Student: Which surface of the target does this antibody Fv cover?

Tutor: The target is a putative pterin-4-alpha-carbinolamine dehydratase from Actinomycetota. The Fv covers its N-terminus, the strands that follow, and the end of its C-terminal helix. All structures and binding effects here are computed, not measured.

Student: The target sequence is: MAWHEEGSALVQDYEFGDFAGAIRFVNEVARLAEAKGHHPDILIHGWNKVRLTLSTHTSGTVTDLDRGLAADIDDL

The starting Fv is: VH: EVQLQQPGPVLVKPGASVRMSCKASGYTITSYDMNWVKQSHGKSLEWIGIINPKIGAFKYNQKFKGKATLTVDTSSSTAYMELNSLTSEDSAVYYCTRINNRISSGTGMDYWGQGTSVTVSS VL: DVVLTQTPLSLPVNIGDQASISCKSTKSVLFSEGINLLDWYLQKPGQSPQLLIYLASNRYSGVPDRFSGSGSGTDFTLKISRVEAEDLGVYYCFQRYYPSTFGSGTKLEIK

Modelled complex:
């Protein structure tokens, strides 16, 4: 499942079997984001769904930092 | 050597459910996502959905939401698909196939099971 | 849904001919410059599909160099420079940018 561009951001949507699985995934994403110093918008919705939105606020566009974080998240 | 092992043909009655397996060997199942693909006799391929065995995330083709359920048992290296409320329109060959979806290195669906033929008859 | 339309649906050729198969997408599958999330598969009679080309233009390991893929965005082409008997079957394009979809299929047949 591929990240796609929406406006000036990379977006990925995830669905899990339960809320606990969604939360575990969000915690792993948060750990990667802190280590990399680059942070996504994270939305948990519909109890079992997560949307990640990656953009570089200083440039208002998708950068190599965003693509790098997306790649690291795909390796989870 | 990488293999995806699927069961042989099954005959089922309308209204029943069937659960089919896809046993992975020759690689670590959590290193790749698993796709499921339908092919009705003499027709094109249809994507059913994908499951990530490592994080437990899944996506379905809208057409198959409520019809198909994808799961994985990582301890047995086996992916499963269950089809419920079977009708004659569900008669098809069903493939499992692994995919590397990584942005910079994704090679596509490089290994496929041999397919499970499902026949729904009254 | 993203629809992939292949042309032609049937392609009769002689051994040694060049073959060309088009795949057109209703939405761009370009992820970034040079990375198009579109793959090509061959299903030989009685077999499971096999990967030929990934990310529009990369030959998968073991695929003969007579196969080549090109295109970007919405328009893609698979070419076979010299068709051999083992190339018979149905060719499918596949996009994995959106919820994934297969093309309609192109059956390669020997005249």
């Amino acid at each position: 499942m591929a990240w796609h561009e929406e406006g000036s951001a990379l977006v990925q949507d995830y669905e899990f079997g339960d809320f606990a699985g969604a939360i575990r995934f969000v915690n792993e994403v948060a750990r990667l984001a802190e280590a990399k110093g680059h942070h996504p918008d994270i939305l948990i919705h519909g109890w079992n769904k997560v949307r990640l939105t990656l953009s570089t606020h200083t440039s208002g566009t998708v950068t190599d930092l965003d693509r790098g974080l997306a790649a690291d998240i795909d390796d989870l | 050597e990488v293999q995806l092992q699927q069961p042989g043909p099954v005959l089922v009655k309308p209204g029943a459910s069937v659960r089919m397996s896809c046993k992975a060997s020759g690689y670590t199942i959590t290193s790749y996502d698993m796709n499921w693909v339908k092919q009705s006799h003499g027709k094109s391929l249809e994507w059913i959905g994908i499951i990530n065995p490592k994080i437990g995330a899944f996506k379905y083709n809208q057409k198959f939401k409520g019809k198909a359920t994808l799961t994985v048992d990582t301890s047995s290296s086996t992916a499963y698909m269950e089809l419920n409320s079977l009708t004659s329109e569900d008669s098809a060959v069903y493939y499992c196939t692994r995919i590397n979806n990584r942005i910079s290195s994704g090679t596509g669906m490089d290994y496929w099971g041999q397919g499970t033929s499902v026949t729904v008859s009254s | 849904d993203v629809v992939l339309t292949q042309t032609p649906l049937s392609l009769p050729v002689n051994i040694g001919d060049q073959a060309s198969i088009s795949c057109k997408s209703t939405k761009s599958v370009l992820f970034s410059e040079g990375i198009n999330l579109l793959d090509w598969y061959l299903q030989k009679p009685g077999q499971s599909p096999q990967l030929l080309i990934y990310l529009a233009s990369n030959r998968y390991s073991g695929v003969p160099d007579r196969f080549s893929g090109s295109g970007s965005g919405t328009d893609f082409t698979l070419k076979i420079s010299r068709v051999e008997a083992e190339d018979l079957g149905v060719y499918y394009c596949f996009q994995r940018y959106y919820p994934s979809t297969f093309g309609s299929g192109t059956k390669l047949e020997i005249k």

How do they meet?

Tutor: Numbering is sequential along each chain, and binder residues are marked heavy or light. In CDR-H2, heavy Ile55 and Ala57 rest on target Tyr14 and Phe16, while heavy Phe58 pairs backbones with target Glu15. In CDR-H3, heavy Arg102 forms a salt bridge with target Asp75. The light chain reaches target His4, Glu5 and Leu10. We compare each variant with the working design, the best so far.

Student: What happens to binding in the heavy A57V/light Y97M variant?

Tutor: It likely goes down sharply. Heavy Ala57 sat against target Tyr14 and Phe16, while light Tyr97, in CDR-L3, touched target His4 and hydrogen-bonded to the Glu5 backbone. The variant has no reliable modeled placement, so contacts cannot tell us which mutation is responsible.

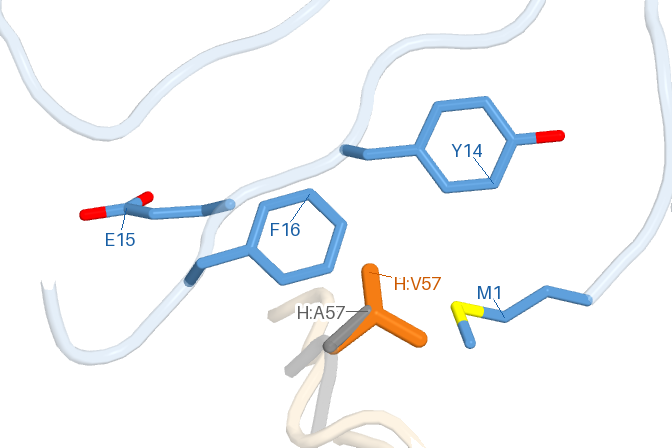
Heavy A57V, with the old side chain gray, the new one orange, and target Met1, Tyr14, Glu15 and Phe16 blue. Each close-up shows one of several predicted models, with close polar atoms joined by dashes; a bond that most other predictions lack is treated as absent in the text.

Student: Is binding gained or reduced with heavy G56E/F58I?

Tutor: Reduced, in the prediction. Heavy Ile58 keeps the backbone bond to target Glu15 but loses the ring's packing against Glu15 and Phe16. Heavy Glu56, like the glycine, only skims that stretch. Lost packing or an acid near target Glu15 could be the cost.

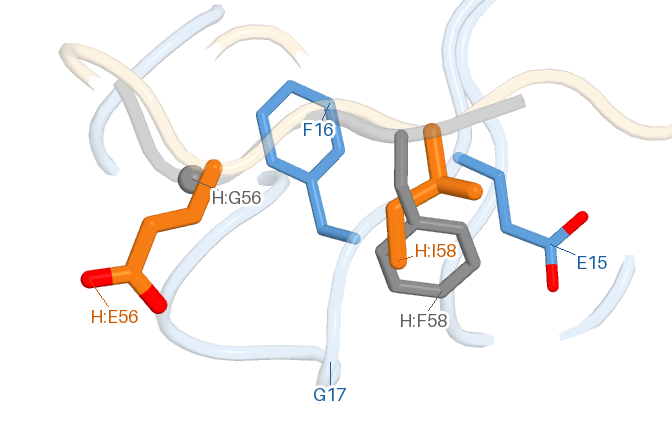
Heavy G56E/F58I beside target Glu15, Phe16 and Gly17.

Student: Explain how heavy A57M changes binding.

Tutor: It severely erodes predicted binding. Alanine's methyl group fitted against target Tyr14 and Phe16, whereas with methionine the Fv cannot be placed with confidence. I infer that this spot has little room for a bulkier hydrophobic group.

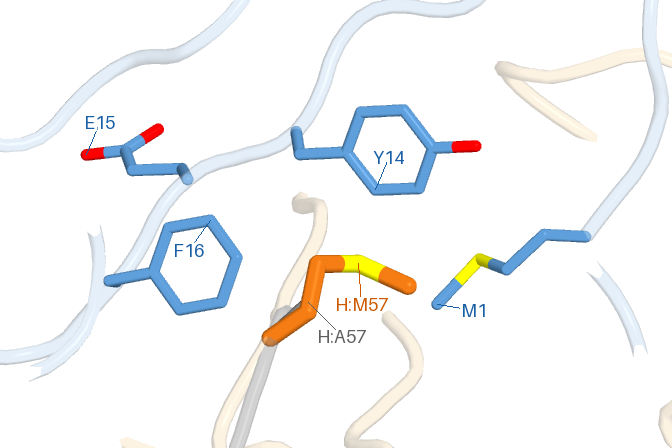
Heavy A57M with target Met1, Tyr14, Glu15 and Phe16.

Student: Does heavy F58K/I103F make this a better binder?

Tutor: No, it is predicted to be a worse one. Heavy Lys58 retains the backbone bond but gives up packing on target Glu15 and Phe16. In CDR-H3, heavy Phe103 meets target Ala2, where isoleucine met Trp3. Either change could contribute.

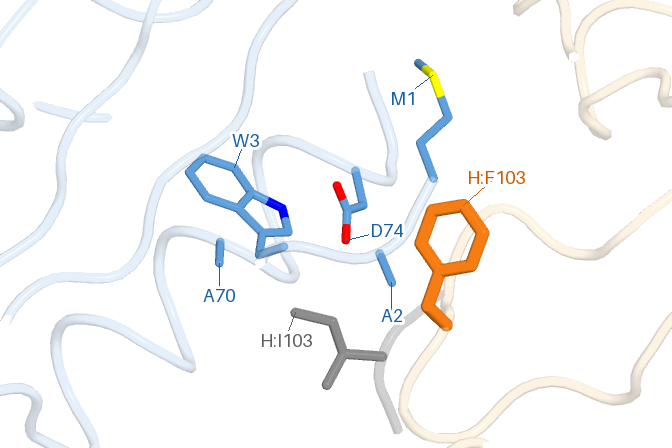
Heavy I103F among target Met1, Ala2, Trp3, Ala70 and Asp74.

Student: Does heavy K54V/R102L weaken or strengthen binding?

Tutor: It weakens modeled binding. Heavy Val54, in CDR-H2, still touches target Leu76 but lacks lysine's hydrogen bond to the Asp75 backbone. Heavy Leu102 lies against target Asp75 without arginine's salt bridge. Removing two positive groups beside this acidic helix end is plausibly unfavorable.

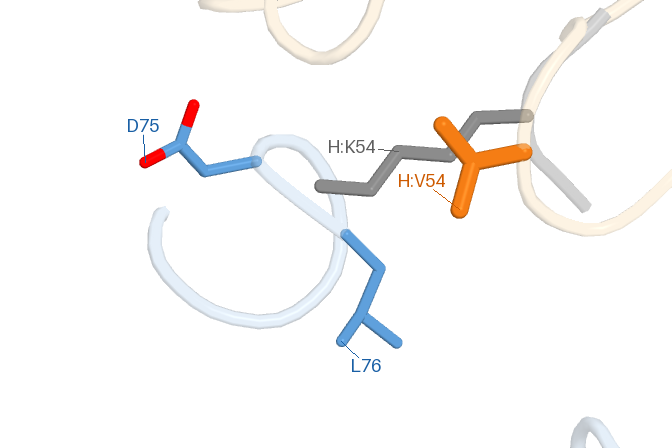
Heavy K54V next to target Asp75 and Leu76.

Student: What happens to binding with heavy F58Y/light Y97L?

Tutor: It likely goes down. Heavy Tyr58 keeps phenylalanine's contacts, adding target Gly17 and a hydrogen bond to the Phe16 backbone. Light Leu97, however, loses tyrosine's hold on target His4 and Glu5 and merely brushes Ala2 and Trp3. That suggests the loss lies in the light chain, though neither mutation is isolated.

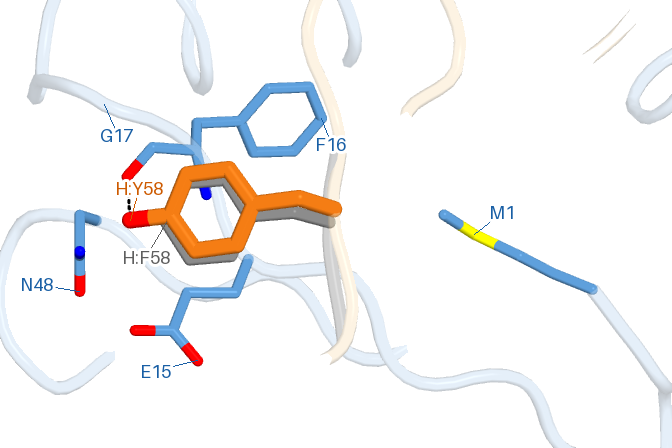
Heavy F58Y with target Met1, Glu15, Phe16, Gly17 and Asn48.

Student: Is binding gained or reduced with heavy F58N?

Tutor: Predicted binding is reduced. The backbone bond to target Glu15 survives, but packing on Glu15 and Phe16 disappears, as it does with isoleucine and lysine. Because this mutation stands alone, it is better evidence that the broad aromatic face contributes something beyond backbone pairing.

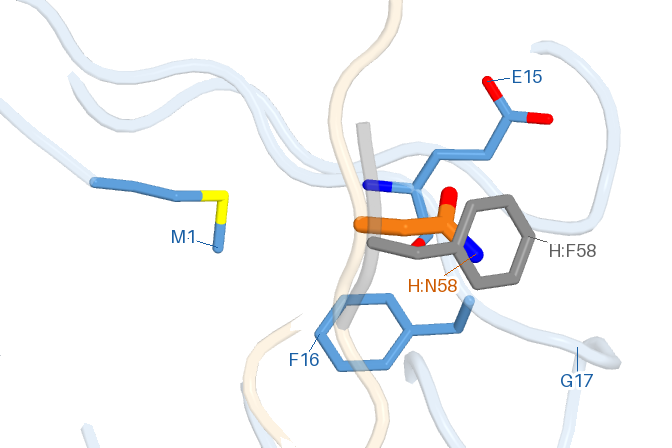
Heavy F58N near target Met1, Glu15, Phe16 and Gly17.

Student: Briefly, how does heavy G56F/F58N change binding?

Tutor: It erodes computed binding badly. Heavy Gly56 grazed target Glu15 through Gly17, with heavy Phe58 packed alongside, and now no dependable bound arrangement emerges. The drop exceeds that of heavy F58N alone, so replacing the glycine probably adds harm, perhaps through crowding or a strained loop.

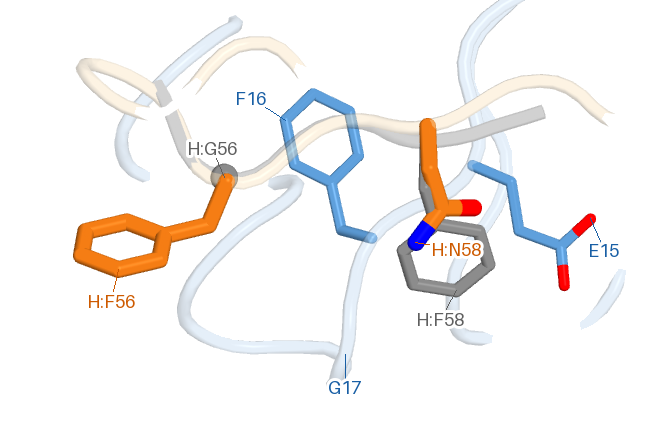
Heavy G56F/F58N alongside target Glu15, Phe16 and Gly17.

Student: Does light R96F make this a better binder?

Tutor: No, it is expected to be about the same. Arginine and phenylalanine at this CDR-L3 position both scarcely reach target Ala2, which may be why such different chemistry matters so little.

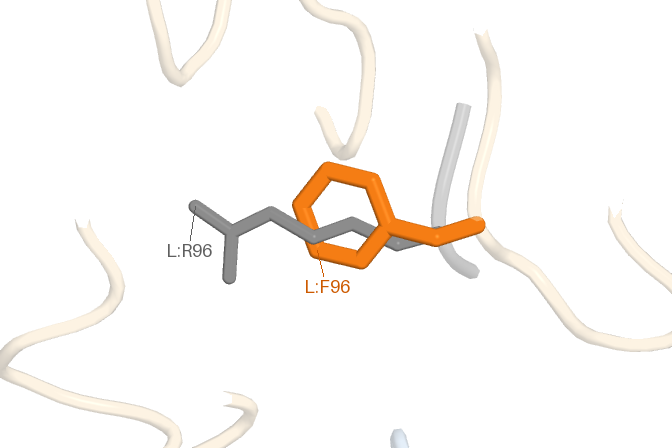
Light R96F, with no target residue close enough to be drawn.

Student: Does heavy K54V alone weaken or strengthen binding?

Tutor: Neither; predicted binding is roughly steady. Valine stays against target Leu76 and loses the bond to the Asp75 backbone. Elsewhere, heavy Lys59 loses its bond to target Gln12, and heavy Ile103 leaves target Trp3. Since all this is tolerated, the earlier heavy K54V/R102L loss points toward R102L. The starting Fv remains the working design.

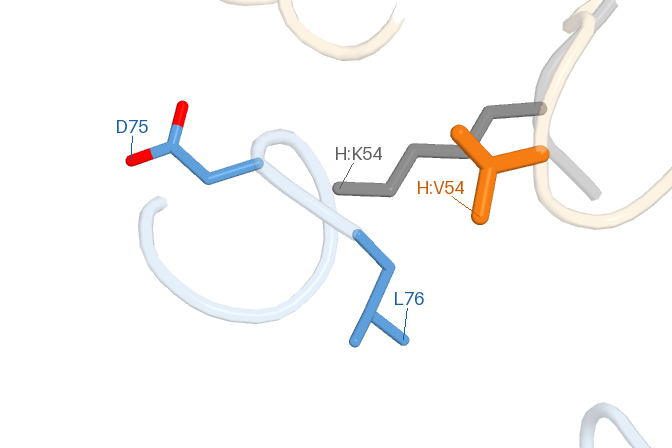
Heavy K54V beside target Asp75 and Leu76.

Student: What happens to binding in the heavy I103F/light S32D variant?

Tutor: It likely goes up, and this becomes the working design. Heavy Phe103 keeps isoleucine's contact with target Trp3 and adds Asp74. In CDR-L1, light Ser32 hardly reached target Arg67, whereas light Asp32 packs against it and forms a salt bridge, although it also sits near the like charge of target Glu5. Both the larger ring and the charge pair may help, but their shares cannot be separated.

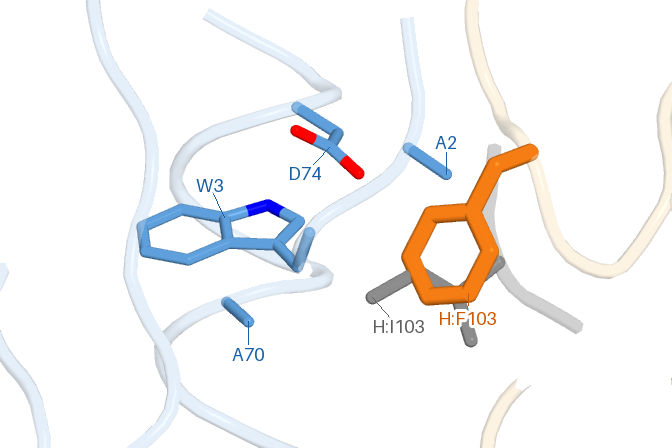
Heavy I103F with target Ala2, Trp3, Ala70 and Asp74.

Student: Is binding gained or reduced when heavy R102G is added?

Tutor: Reduced, as modeled. The salt bridge to target Asp75 goes, leaving glycine in only faint contact with Asp74. Glycine removes both charge and reach, and may also loosen CDR-H3, so the cause need not be the salt bridge alone.

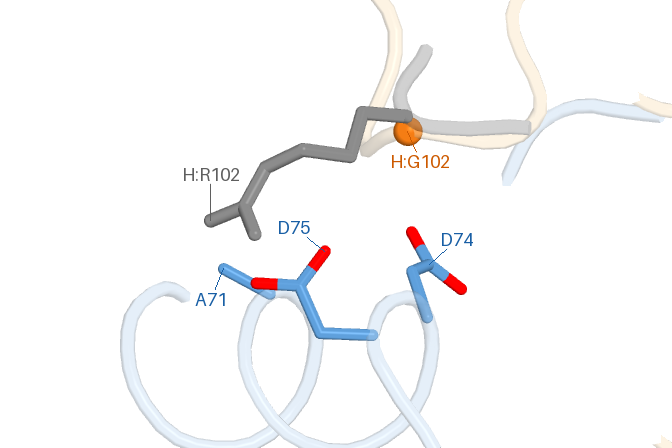
Heavy R102G near target Ala71, Asp74 and Asp75.

Student: Explain how light L37Y changes binding.

Tutor: It boosts predicted binding and joins the working design. Leucine at this CDR-L1 position only grazed target Ala2, while tyrosine packs against it. Light Phe31 also trades contact with target Trp3 for Glu5. The longer aromatic side chain probably fills a gap beside the target's N-terminus.

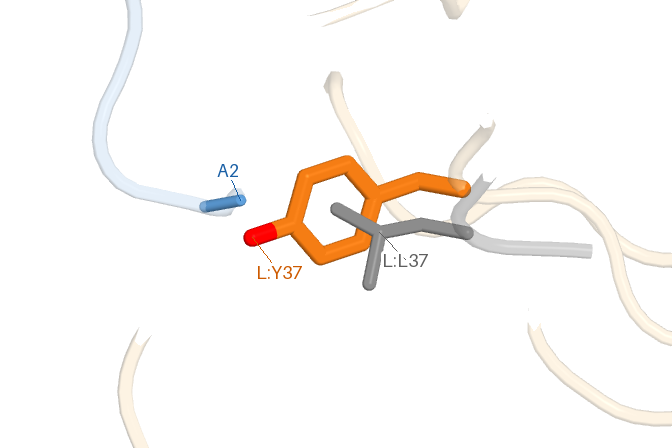
Light L37Y beside target Ala2.

Student: Does light P99L make this a better binder?

Tutor: No, the prediction is essentially no different. Proline in CDR-L3 rests on target Met1, and leucine makes only glancing contact there. That packing seems dispensable, but with nothing gained, the proline stays.

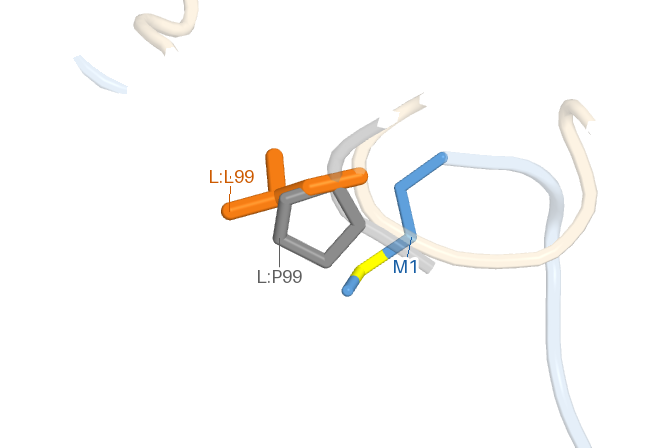
Light P99L next to target Met1.

Student: Does heavy R102K weaken or strengthen binding?

Tutor: Neither; computed binding holds about steady. Lysine only brushes target Asp74 and Asp75, so arginine's salt bridge is lost without evident cost. Given the glycine and leucine variants, a long, positive side chain near these acids may matter more than one exact pairing. The working design keeps arginine.

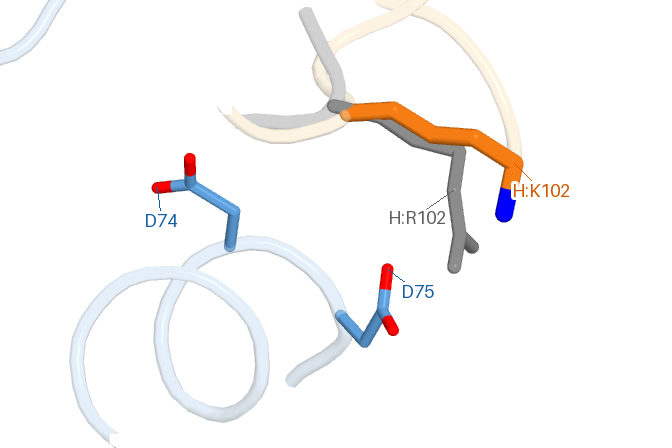
Heavy R102K with target Asp74 and Asp75.

Student: What happens to binding with heavy A57E/R102K?

Tutor: It likely goes down. Heavy Glu57 still lies on target Tyr14 and Phe16, and here heavy Lys102 does bridge to target Asp75. But heavy Ile55 loses target Tyr14, and heavy Lys59 loses its bond to target Gln12. Since heavy R102K alone is about neutral, A57E is the probable cause, perhaps because it puts a larger, charged group against an aromatic patch.

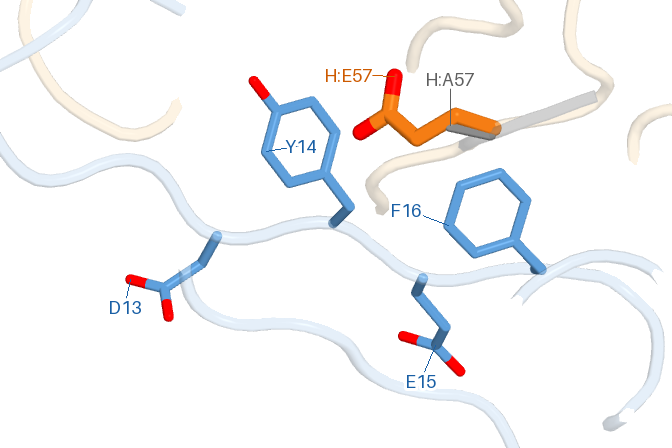
Heavy A57E against target Asp13, Tyr14, Glu15 and Phe16.

Student: Which design comes out best overall?

Tutor: The one carrying heavy I103F and light S32D/L37Y. It is predicted to bind far better than the start, with a confidently modeled interface.

Its sequence is: VH: EVQLQQPGPVLVKPGASVRMSCKASGYTITSYDMNWVKQSHGKSLEWIGIINPKIGAFKYNQKFKGKATLTVDTSSSTAYMELNSLTSEDSAVYYCTRINNRFSSGTGMDYWGQGTSVTVSS VL: DVVLTQTPLSLPVNIGDQASISCKSTKSVLFDEGINYLDWYLQKPGQSPQLLIYLASNRYSGVPDRFSGSGSGTDFTLKISRVEAEDLGVYYCFQRYYPSTFGSGTKLEIK

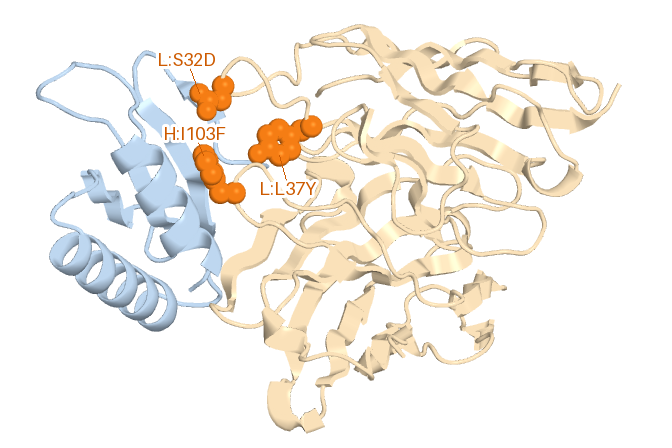
The whole final complex, with the target pale blue, the binder pale orange, and side chains that differ from the start as orange spheres.

Student: So what does this target want from a binder?

Tutor: Along the target's Tyr14 to Phe16 stretch, the predictions favor a closely fitting CDR-H2: hydrophobic heavy Ile55, small heavy Gly56 and Ala57, and aromatic heavy Phe58, whose backbone pairs with target Glu15. Near target Asp75, they favor arginine or lysine at heavy 102.

Around the target's N-terminus, they favor aromatic side chains. Light Tyr37 covers target Ala2, and light Tyr97 engages target Ala2, His4 and Glu5. In the final model, heavy Phe103 nestles among target Trp3, Leu10, Arg67, Ala70 and Ala71, while acidic light Asp32 pairs with target Arg67; those two mutations are supported only together.

The predictions argue against enlarging heavy 57, removing the ring at heavy 58, or stripping the positive side chain from heavy 102. Less certainly, because the evidence comes from combined mutations, they also discourage bulk or acid at heavy 56 and an aliphatic replacement for light Tyr97.